Substitutions in a minibinder against a helix-turn-helix regulator

Our target was a helix-turn-helix transcriptional regulator from Eubacteriales, with this sequence: MPISYKKLFVLMQEKGLTTYRIRKESILSQSTLQNLRRGDNVSTEAIATLCRILHCQPGDIMEYVDD

The starting minibinder had this sequence: SGVSLDDDERENEKQARRLRRHLARKGREPKPAKPSAAEVRALLDPEDAAALAEFVALPEKDDDLDAIVKRVAKKHGISVEDFEAILYLGMD

Folding the sequences together gives this model.
């Protein structure tokens, strides 16, 4: 809840990285992808993987949101 | 450095050309050279849209993805290659 991954999905769309490609290439597990979609917890390893592929920093894909 | 977005961009371009040809055969060619996933979905004919919806509704489990894609493509009369282009560019 306090961490939003909306920036991730925007960046994925801009770079042409679809969730089908993530599944096809096994970039992340399906449970991790579901957690990103729901805004649930993901490992820092998953964050590092996305940053490497998207050539970005964690702050480009996640954002702390005040309640 | 060998794992890079450059390789992904080439694959995206290949899939985009395939999708454009598929849509053009149906009179649905996108105006932008690089349509968003939402624009792709809006351009699908009813059978393409039904195939995508069926695929999205299936459970995301450790199933044979290639077999699922082949089964859905065959059911809807779409080539595997054209259906993969739809999934590659049109799936959120």
């Amino acid at each position: 809840m306090p961490i939003s991954y909306k920036k991730l999905f925007v960046l994925m769309q801009e770079k042409g990285l679809t969730t089908y490609r993530i599944r096809k290439e096994s970039i992340l597990s399906q449970s991790t992808l579901q957690n990103l979609r729901r805004g649930d917890n993901v490992s820092t390893e998953a964050i590092a993987t996305l940053c490497r592929i998207l050539h970005c920093q964690p702050g480009d894909i996640m954002e702390y949101v005040d309640d | 450095s060998g794992v890079s977005l450059d390789d992904d961009e080439r694959e995206n371009e290949k899939q985009a050309r395939r999708l454009r040809r598929h849509l053009a055969r149906k009179g649905r060619e996108p105006k932008p050279a690089k349509p968003s996933a939402a624009e792709v979905r809006a351009l699908l004919d009813p059978e393409d849209a039904a195939a995508l919806a069926e695929f999205v509704a299936l459970p995301e489990k450790d199933d044979d993805l290639d077999a699922i894609v082949k089964r859905v493509a065959k059911k809807h009369g779409i080539s595997v290659e054209d259906f993969e282009a739809i999934l590659y560019l049109g799936m959120d």

Every structure and binding outcome here was predicted by computer, and none was measured.

The first candidate, L87P, was predicted to bind the target less tightly than the starting design, which remained the incumbent, our best design so far. In the binder's fifth helix, Leu87 had rested against the target's Tyr20. The proline variant could not be placed on the target with confidence, so we had no new contacts to read. Proline cannot donate a backbone hydrogen bond, and it may have disrupted the helix.

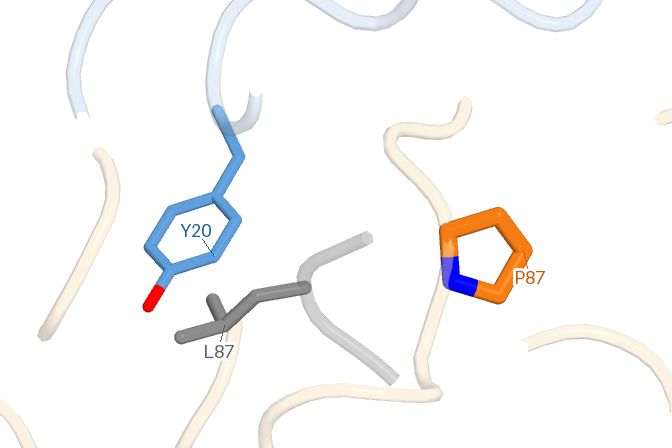
L87P overlaid on the earlier design's pose, with the old side chain in gray, the new one in orange and the target's Tyr20 in blue. The close-ups each come from a single predicted structure, whose polar contacts are dashed; the text goes by what most predictions agree on, which may be fewer bonds.

Relative to the incumbent, N12L was expected to bind about the same. Asn12, in the binder's first helix, had made a hydrogen bond to the backbone of the target's Gly16. Leucine could not keep that bond and only grazed the target's Lys15, Gly16 and Arg21, while binder Leu5 slipped off Lys15. Apparently the bond was worth little here. The substitution was not kept.

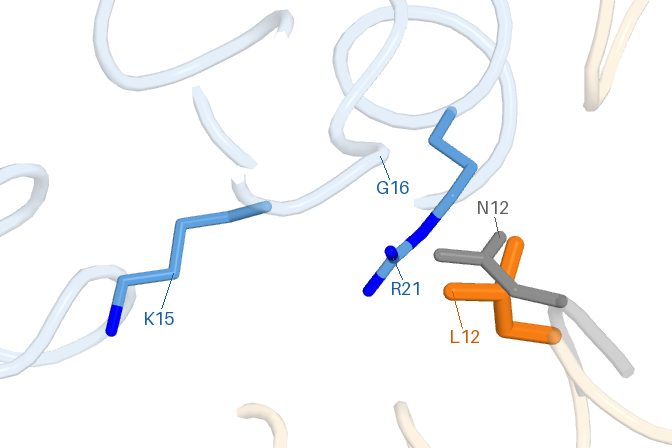
N12L beside the target's Lys15, Gly16 and Arg21.

The predicted effect of D8I was stronger binding. Also in the first helix, the binder's Asp8 had lain against the target's Arg21 and formed a salt bridge with it, but it sat near the target's negatively charged Glu25 too. Isoleucine settled against the target's Leu17 instead, and farther away, binder Glu60 lost touch with target Gln30. Relief from repulsion and a new hydrophobic contact plausibly outweighed the lost salt bridge. This candidate became the incumbent.

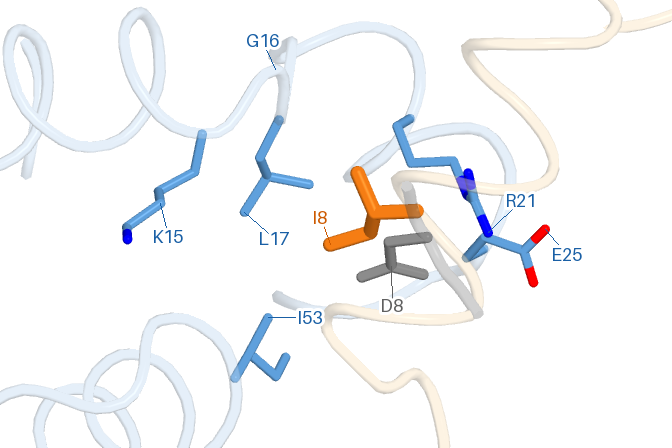
D8I with target residues including Leu17, Arg21 and Glu25.

The L87A variant was modelled as binding more tightly than the new incumbent. Like leucine, alanine at this fifth-helix position still met the target's Tyr20, but the surroundings shifted. Binder Ile8 gained contact with target Gly16 and Arg21, binder Glu11 and Tyr88 stopped leaning on Arg21, and Tyr88 traded its backbone hydrogen bond to target Thr18 for packing. A small residue that favors helices, as proline does not, may have let the partners settle together better. L87A was carried forward with D8I.

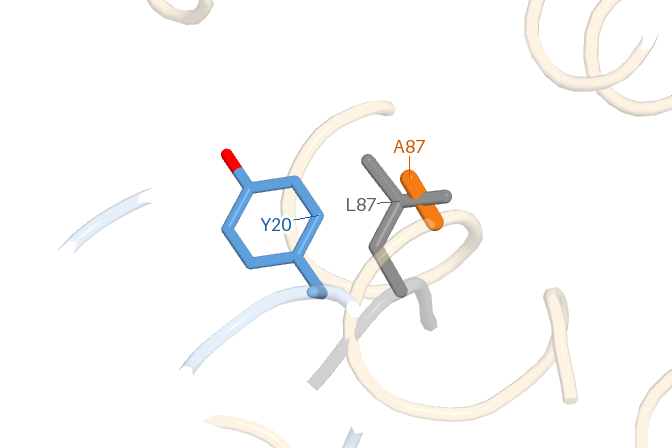
L87A next to the target's Tyr20.

Compared with that incumbent, L5A was predicted to bind far worse. Leu5, in the binder's first helix, had nestled against the target's Lys15 and His55, whereas alanine merely brushed the target's Ile53. Binder Ile8 lost its hold on target Gly16 and Arg21, and binder Tyr88 shifted from target Thr18 to Arg21, which binder Glu11 also rejoined. The leucine's reach seemed necessary to anchor this end of the helix, and it stayed.

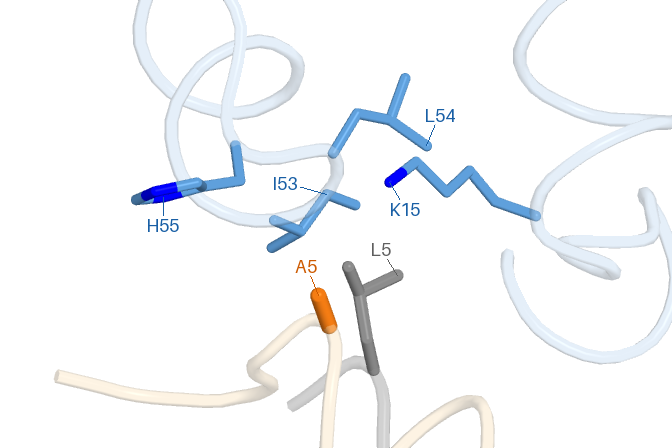
L5A among the target's Lys15, Ile53, Leu54 and His55.

The computed effect of M91F was weaker binding. Met91, in the loop at the binder's tail, had pressed against the target's Tyr20. Phenylalanine lay against the target's Thr19 instead, and at the target's Arg21, binder Tyr88 gained contact as binder Ile8 lost it. Both side chains at position 91 were hydrophobic, so shape probably mattered: a rigid ring may not have fitted where flexible methionine did. The incumbent stood.

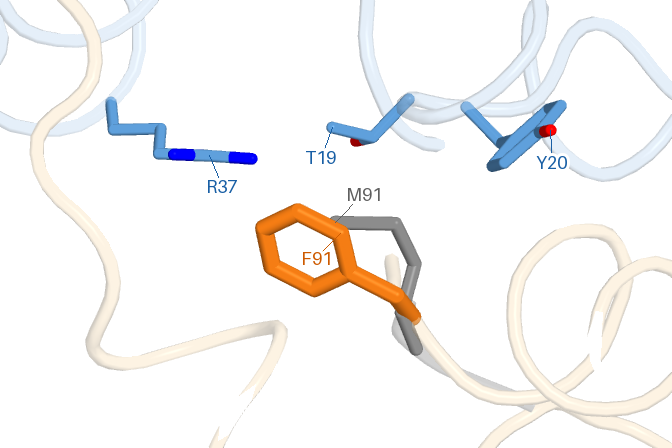
M91F with the target's Thr19, Tyr20 and Arg37.

The V69M candidate was predicted to hold the target less tightly than the incumbent. Val69, in the binder's fourth helix, had touched the target's Tyr20, and methionine did likewise, so the contacts did not explain the loss. Perhaps the longer chain was harder to accommodate in a space that valine already filled. Valine was retained.

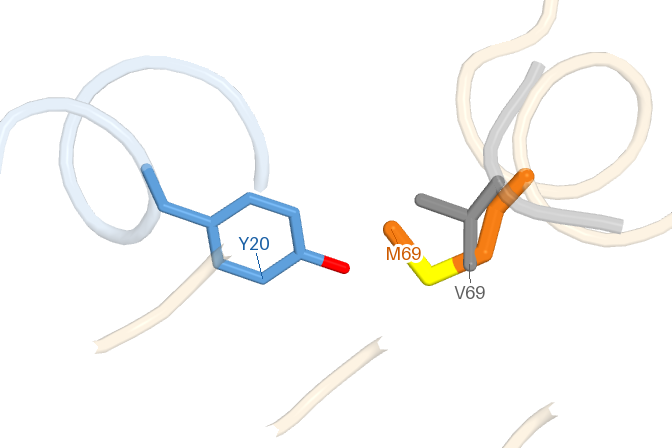
V69M beside the target's Tyr20.

Set against the incumbent, D92K was expected to bind worse. Asp92, at the very tip of the binder's tail, had packed against the target's Thr19 and hydrogen bonded to both its backbone and its side chain. Lysine held Thr19 only through a hydrogen bond from its own backbone. Binder Glu11 picked up target Arg21, and binder Asp62 bonded to the backbone of target Gln30, but these gains apparently did not replace the aspartate's grip. The substitution was dropped.

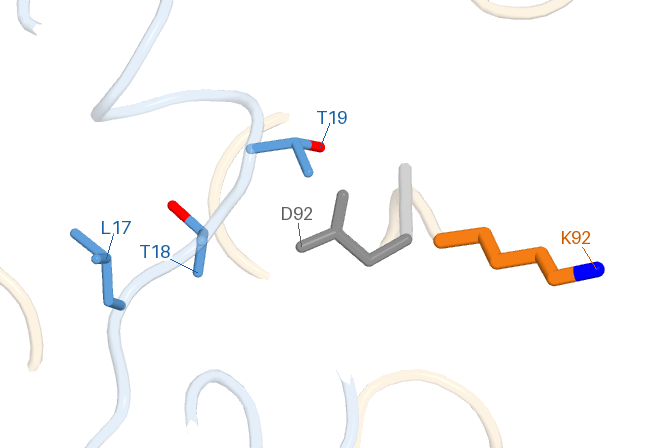
D92K near the target's Leu17, Thr18 and Thr19.

The modelled effect of D92Q, at the same position, was to weaken binding. Glutamine preserved the packing against the target's Thr19 and the bond to its backbone, but lost the bond to its side chain. Together with the lysine result, this suggested that a short, acidic side chain suited the threonine's hydroxyl better than a longer neutral or basic one. The incumbent kept Asp92.

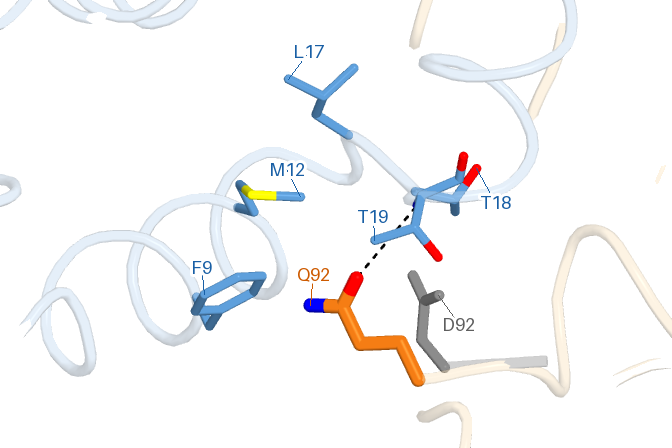
D92Q with target residues including Leu17, Thr18 and Thr19.

The E60P variant was predicted to bind about as tightly as the incumbent. Glu60, in the loop between the binder's third and fourth helices, had at this stage touched the target's Gln30 and formed a salt bridge with the target's Arg37. Proline kept only the Gln30 contact, and binder Tyr88 came away from target Thr18. The salt bridge seemed to add little, as often happens when water competes for the charges. The incumbent was unchanged.

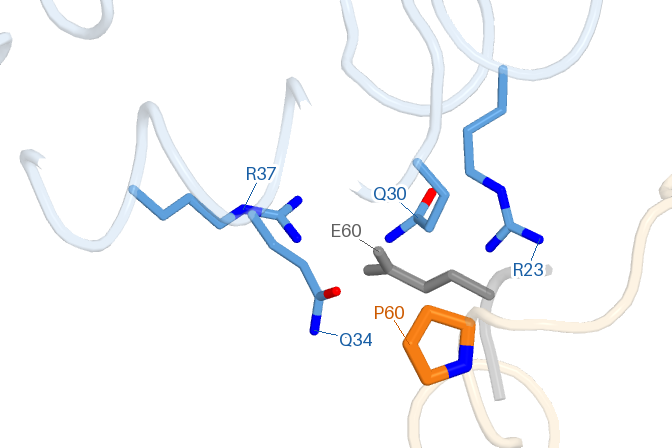
E60P alongside the target's Arg23, Gln30, Gln34 and Arg37.

Relative to the incumbent, E60N was computed to bind much the same. In place of the glutamate's salt bridge to target Arg37, asparagine made hydrogen bonds to the target's Arg23 and Gln30 and lay against both. With charged, neutral polar and cyclic residues all faring alike, this loop position looked tolerant. Glutamate stayed.

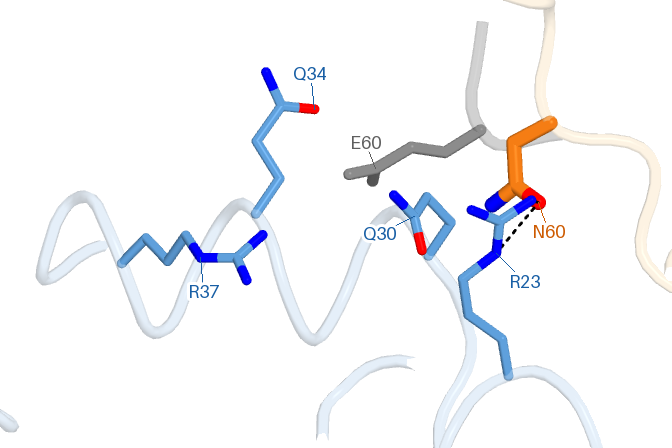
E60N alongside the target's Arg23, Gln30, Gln34 and Arg37.

The expected effect of D7E was binding neither stronger nor weaker. Asp7, in the binder's first helix, had used its backbone to form a hydrogen bond with the target's Arg21. Glutamate only skimmed that arginine, while binder Met91 gained contact with target Thr19. The substitution conserved the charge, and the small changes may have offset one another. It was not carried forward.

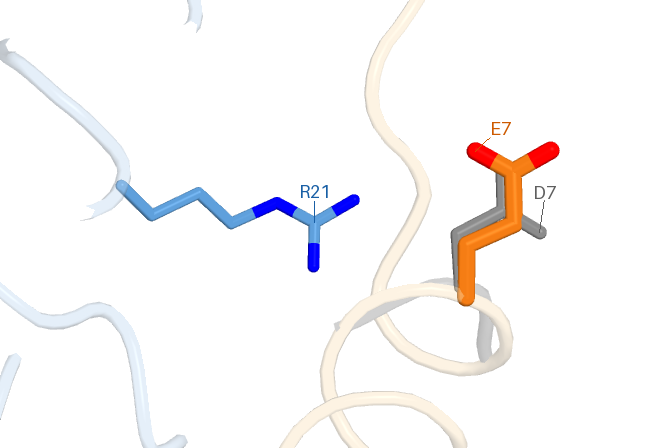
D7E next to the target's Arg21.

The M91D candidate was predicted to bind far less tightly than the incumbent. Where methionine in the binder's tail had leaned on the target's Tyr20, aspartate scarcely reached the target's Thr19 and Arg37. Binder Ile8 let go of target Gly16 and Arg21, and binder Tyr88 of target Thr18. New contacts from binder Glu11 to target Arg21 and from binder Asp62 to target Gln30 did not compensate. A short, charged group was presumably a poor replacement for a hydrophobic chain beside an aromatic ring. Methionine remained.

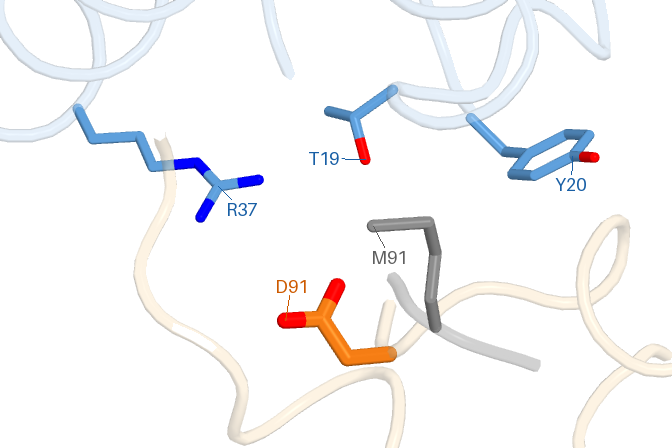
M91D with the target's Thr19, Tyr20 and Arg37.

Compared with the incumbent, N12Y was modelled as binding better. In the first helix, tyrosine gave up the asparagine's hydrogen bond to the backbone of target Gly16 and lay across the target's Gly16 and Thr18. Binder Lys34 gained hydrogen bonds to target Gln13 and the backbone of target Glu14, and the backbone of binder Tyr88 bonded to Thr18 again. Meanwhile, binder Ile8 left target Gly16 and Arg21, and binder Glu84 lost its hydrogen bond to target Tyr20. Since leucine had made little difference here in the starting design, the broad ring may have covered this target loop in a way that leucine could not. N12Y joined D8I and L87A in the incumbent.

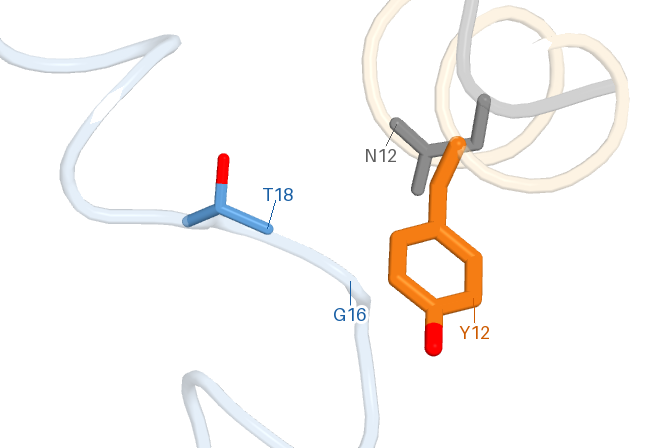
N12Y beside the target's Gly16 and Thr18.

The predicted effect of P59A was to leave binding about where it was. Pro59, in the loop after the binder's third helix, had made only glancing contact with the target's Arg23, and alanine formed a hydrogen bond to it through its own backbone. Binder Asp92 gained a salt bridge with target Arg37, while binder Glu60 parted from target Gln30. These exchanges apparently brought no net benefit, and proline stayed.

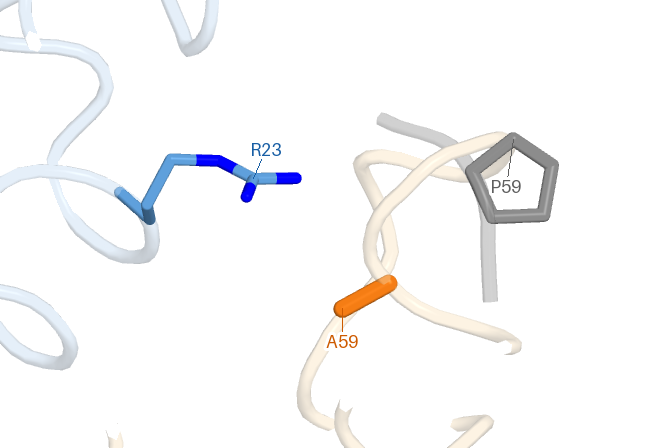
P59A near the target's Arg23, with the earlier binder overlaid on the new pose.

The M91Y variant was computed to bind far less tightly than the incumbent. By now, Met91 in the binder's tail lay against the target's Thr19, Tyr20 and Arg23. Tyrosine kept Thr19 and Tyr20 and added backbone-to-backbone hydrogen bonds with them, but lost Arg23, while binder Glu84 regained its bond to Tyr20. Those contacts did not account for so large a drop, although, as with phenylalanine, a bulky ring may have fitted awkwardly. The incumbent held.

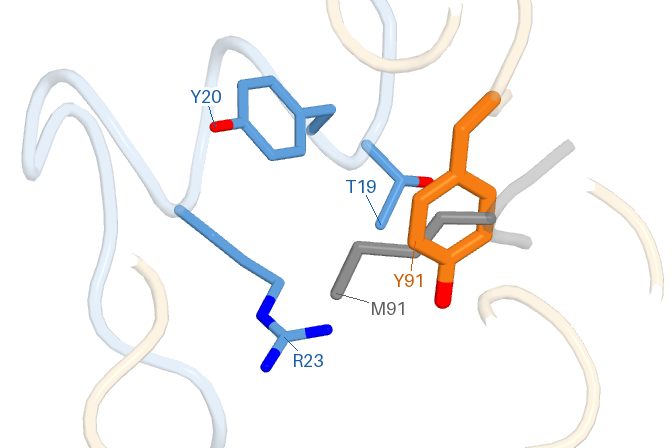
M91Y among the target's Thr19, Tyr20 and Arg23.

The best design of the series therefore carried D8I, N12Y and L87A. It had a confidently modelled interface and was predicted to bind far better than the start. This was its sequence: SGVSLDDIEREYEKQARRLRRHLARKGREPKPAKPSAAEVRALLDPEDAAALAEFVALPEKDDDLDAIVKRVAKKHGISVEDFEAIAYLGMD

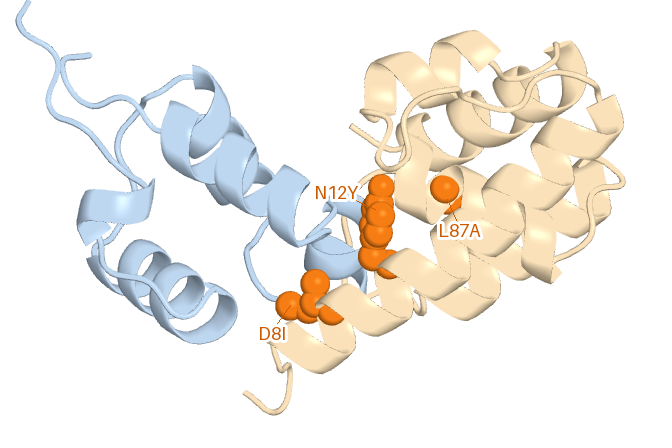
The whole final complex, with the target in pale blue, the binder in pale orange and the side chains changed by D8I, N12Y and L87A as orange spheres.

So what did this target want from a binder? The predictions favored a closely fitted hydrophobic cradle around the target's Tyr20, built from the binder's Phe55, Leu65, Val69, Ala87, Tyr88 and Met91. Among the residues tried, that meant small alanine at 87, compact valine at 69 and flexible methionine at 91. Along the binder's first helix, they favored substantial side chains against the target's stretch from Lys15 to Thr18: leucine at 5, hydrophobic isoleucine at 8 and aromatic tyrosine at 12. Aspartate was preferred at binder position 92. The binder's Asp66 and Glu84 formed salt bridges with the target's Lys24, though no substitution tested their worth, and the changes at binder positions 7, 59 and 60 mattered little.

The predictions argued most strongly against trimming the binder's Leu5 to alanine or replacing its Met91 with aspartate or tyrosine. They also disfavored phenylalanine at 91, proline in the helix at 87, methionine at 69, lysine or glutamine at 92, and leaving an aspartate at 8 beside the target's Glu25.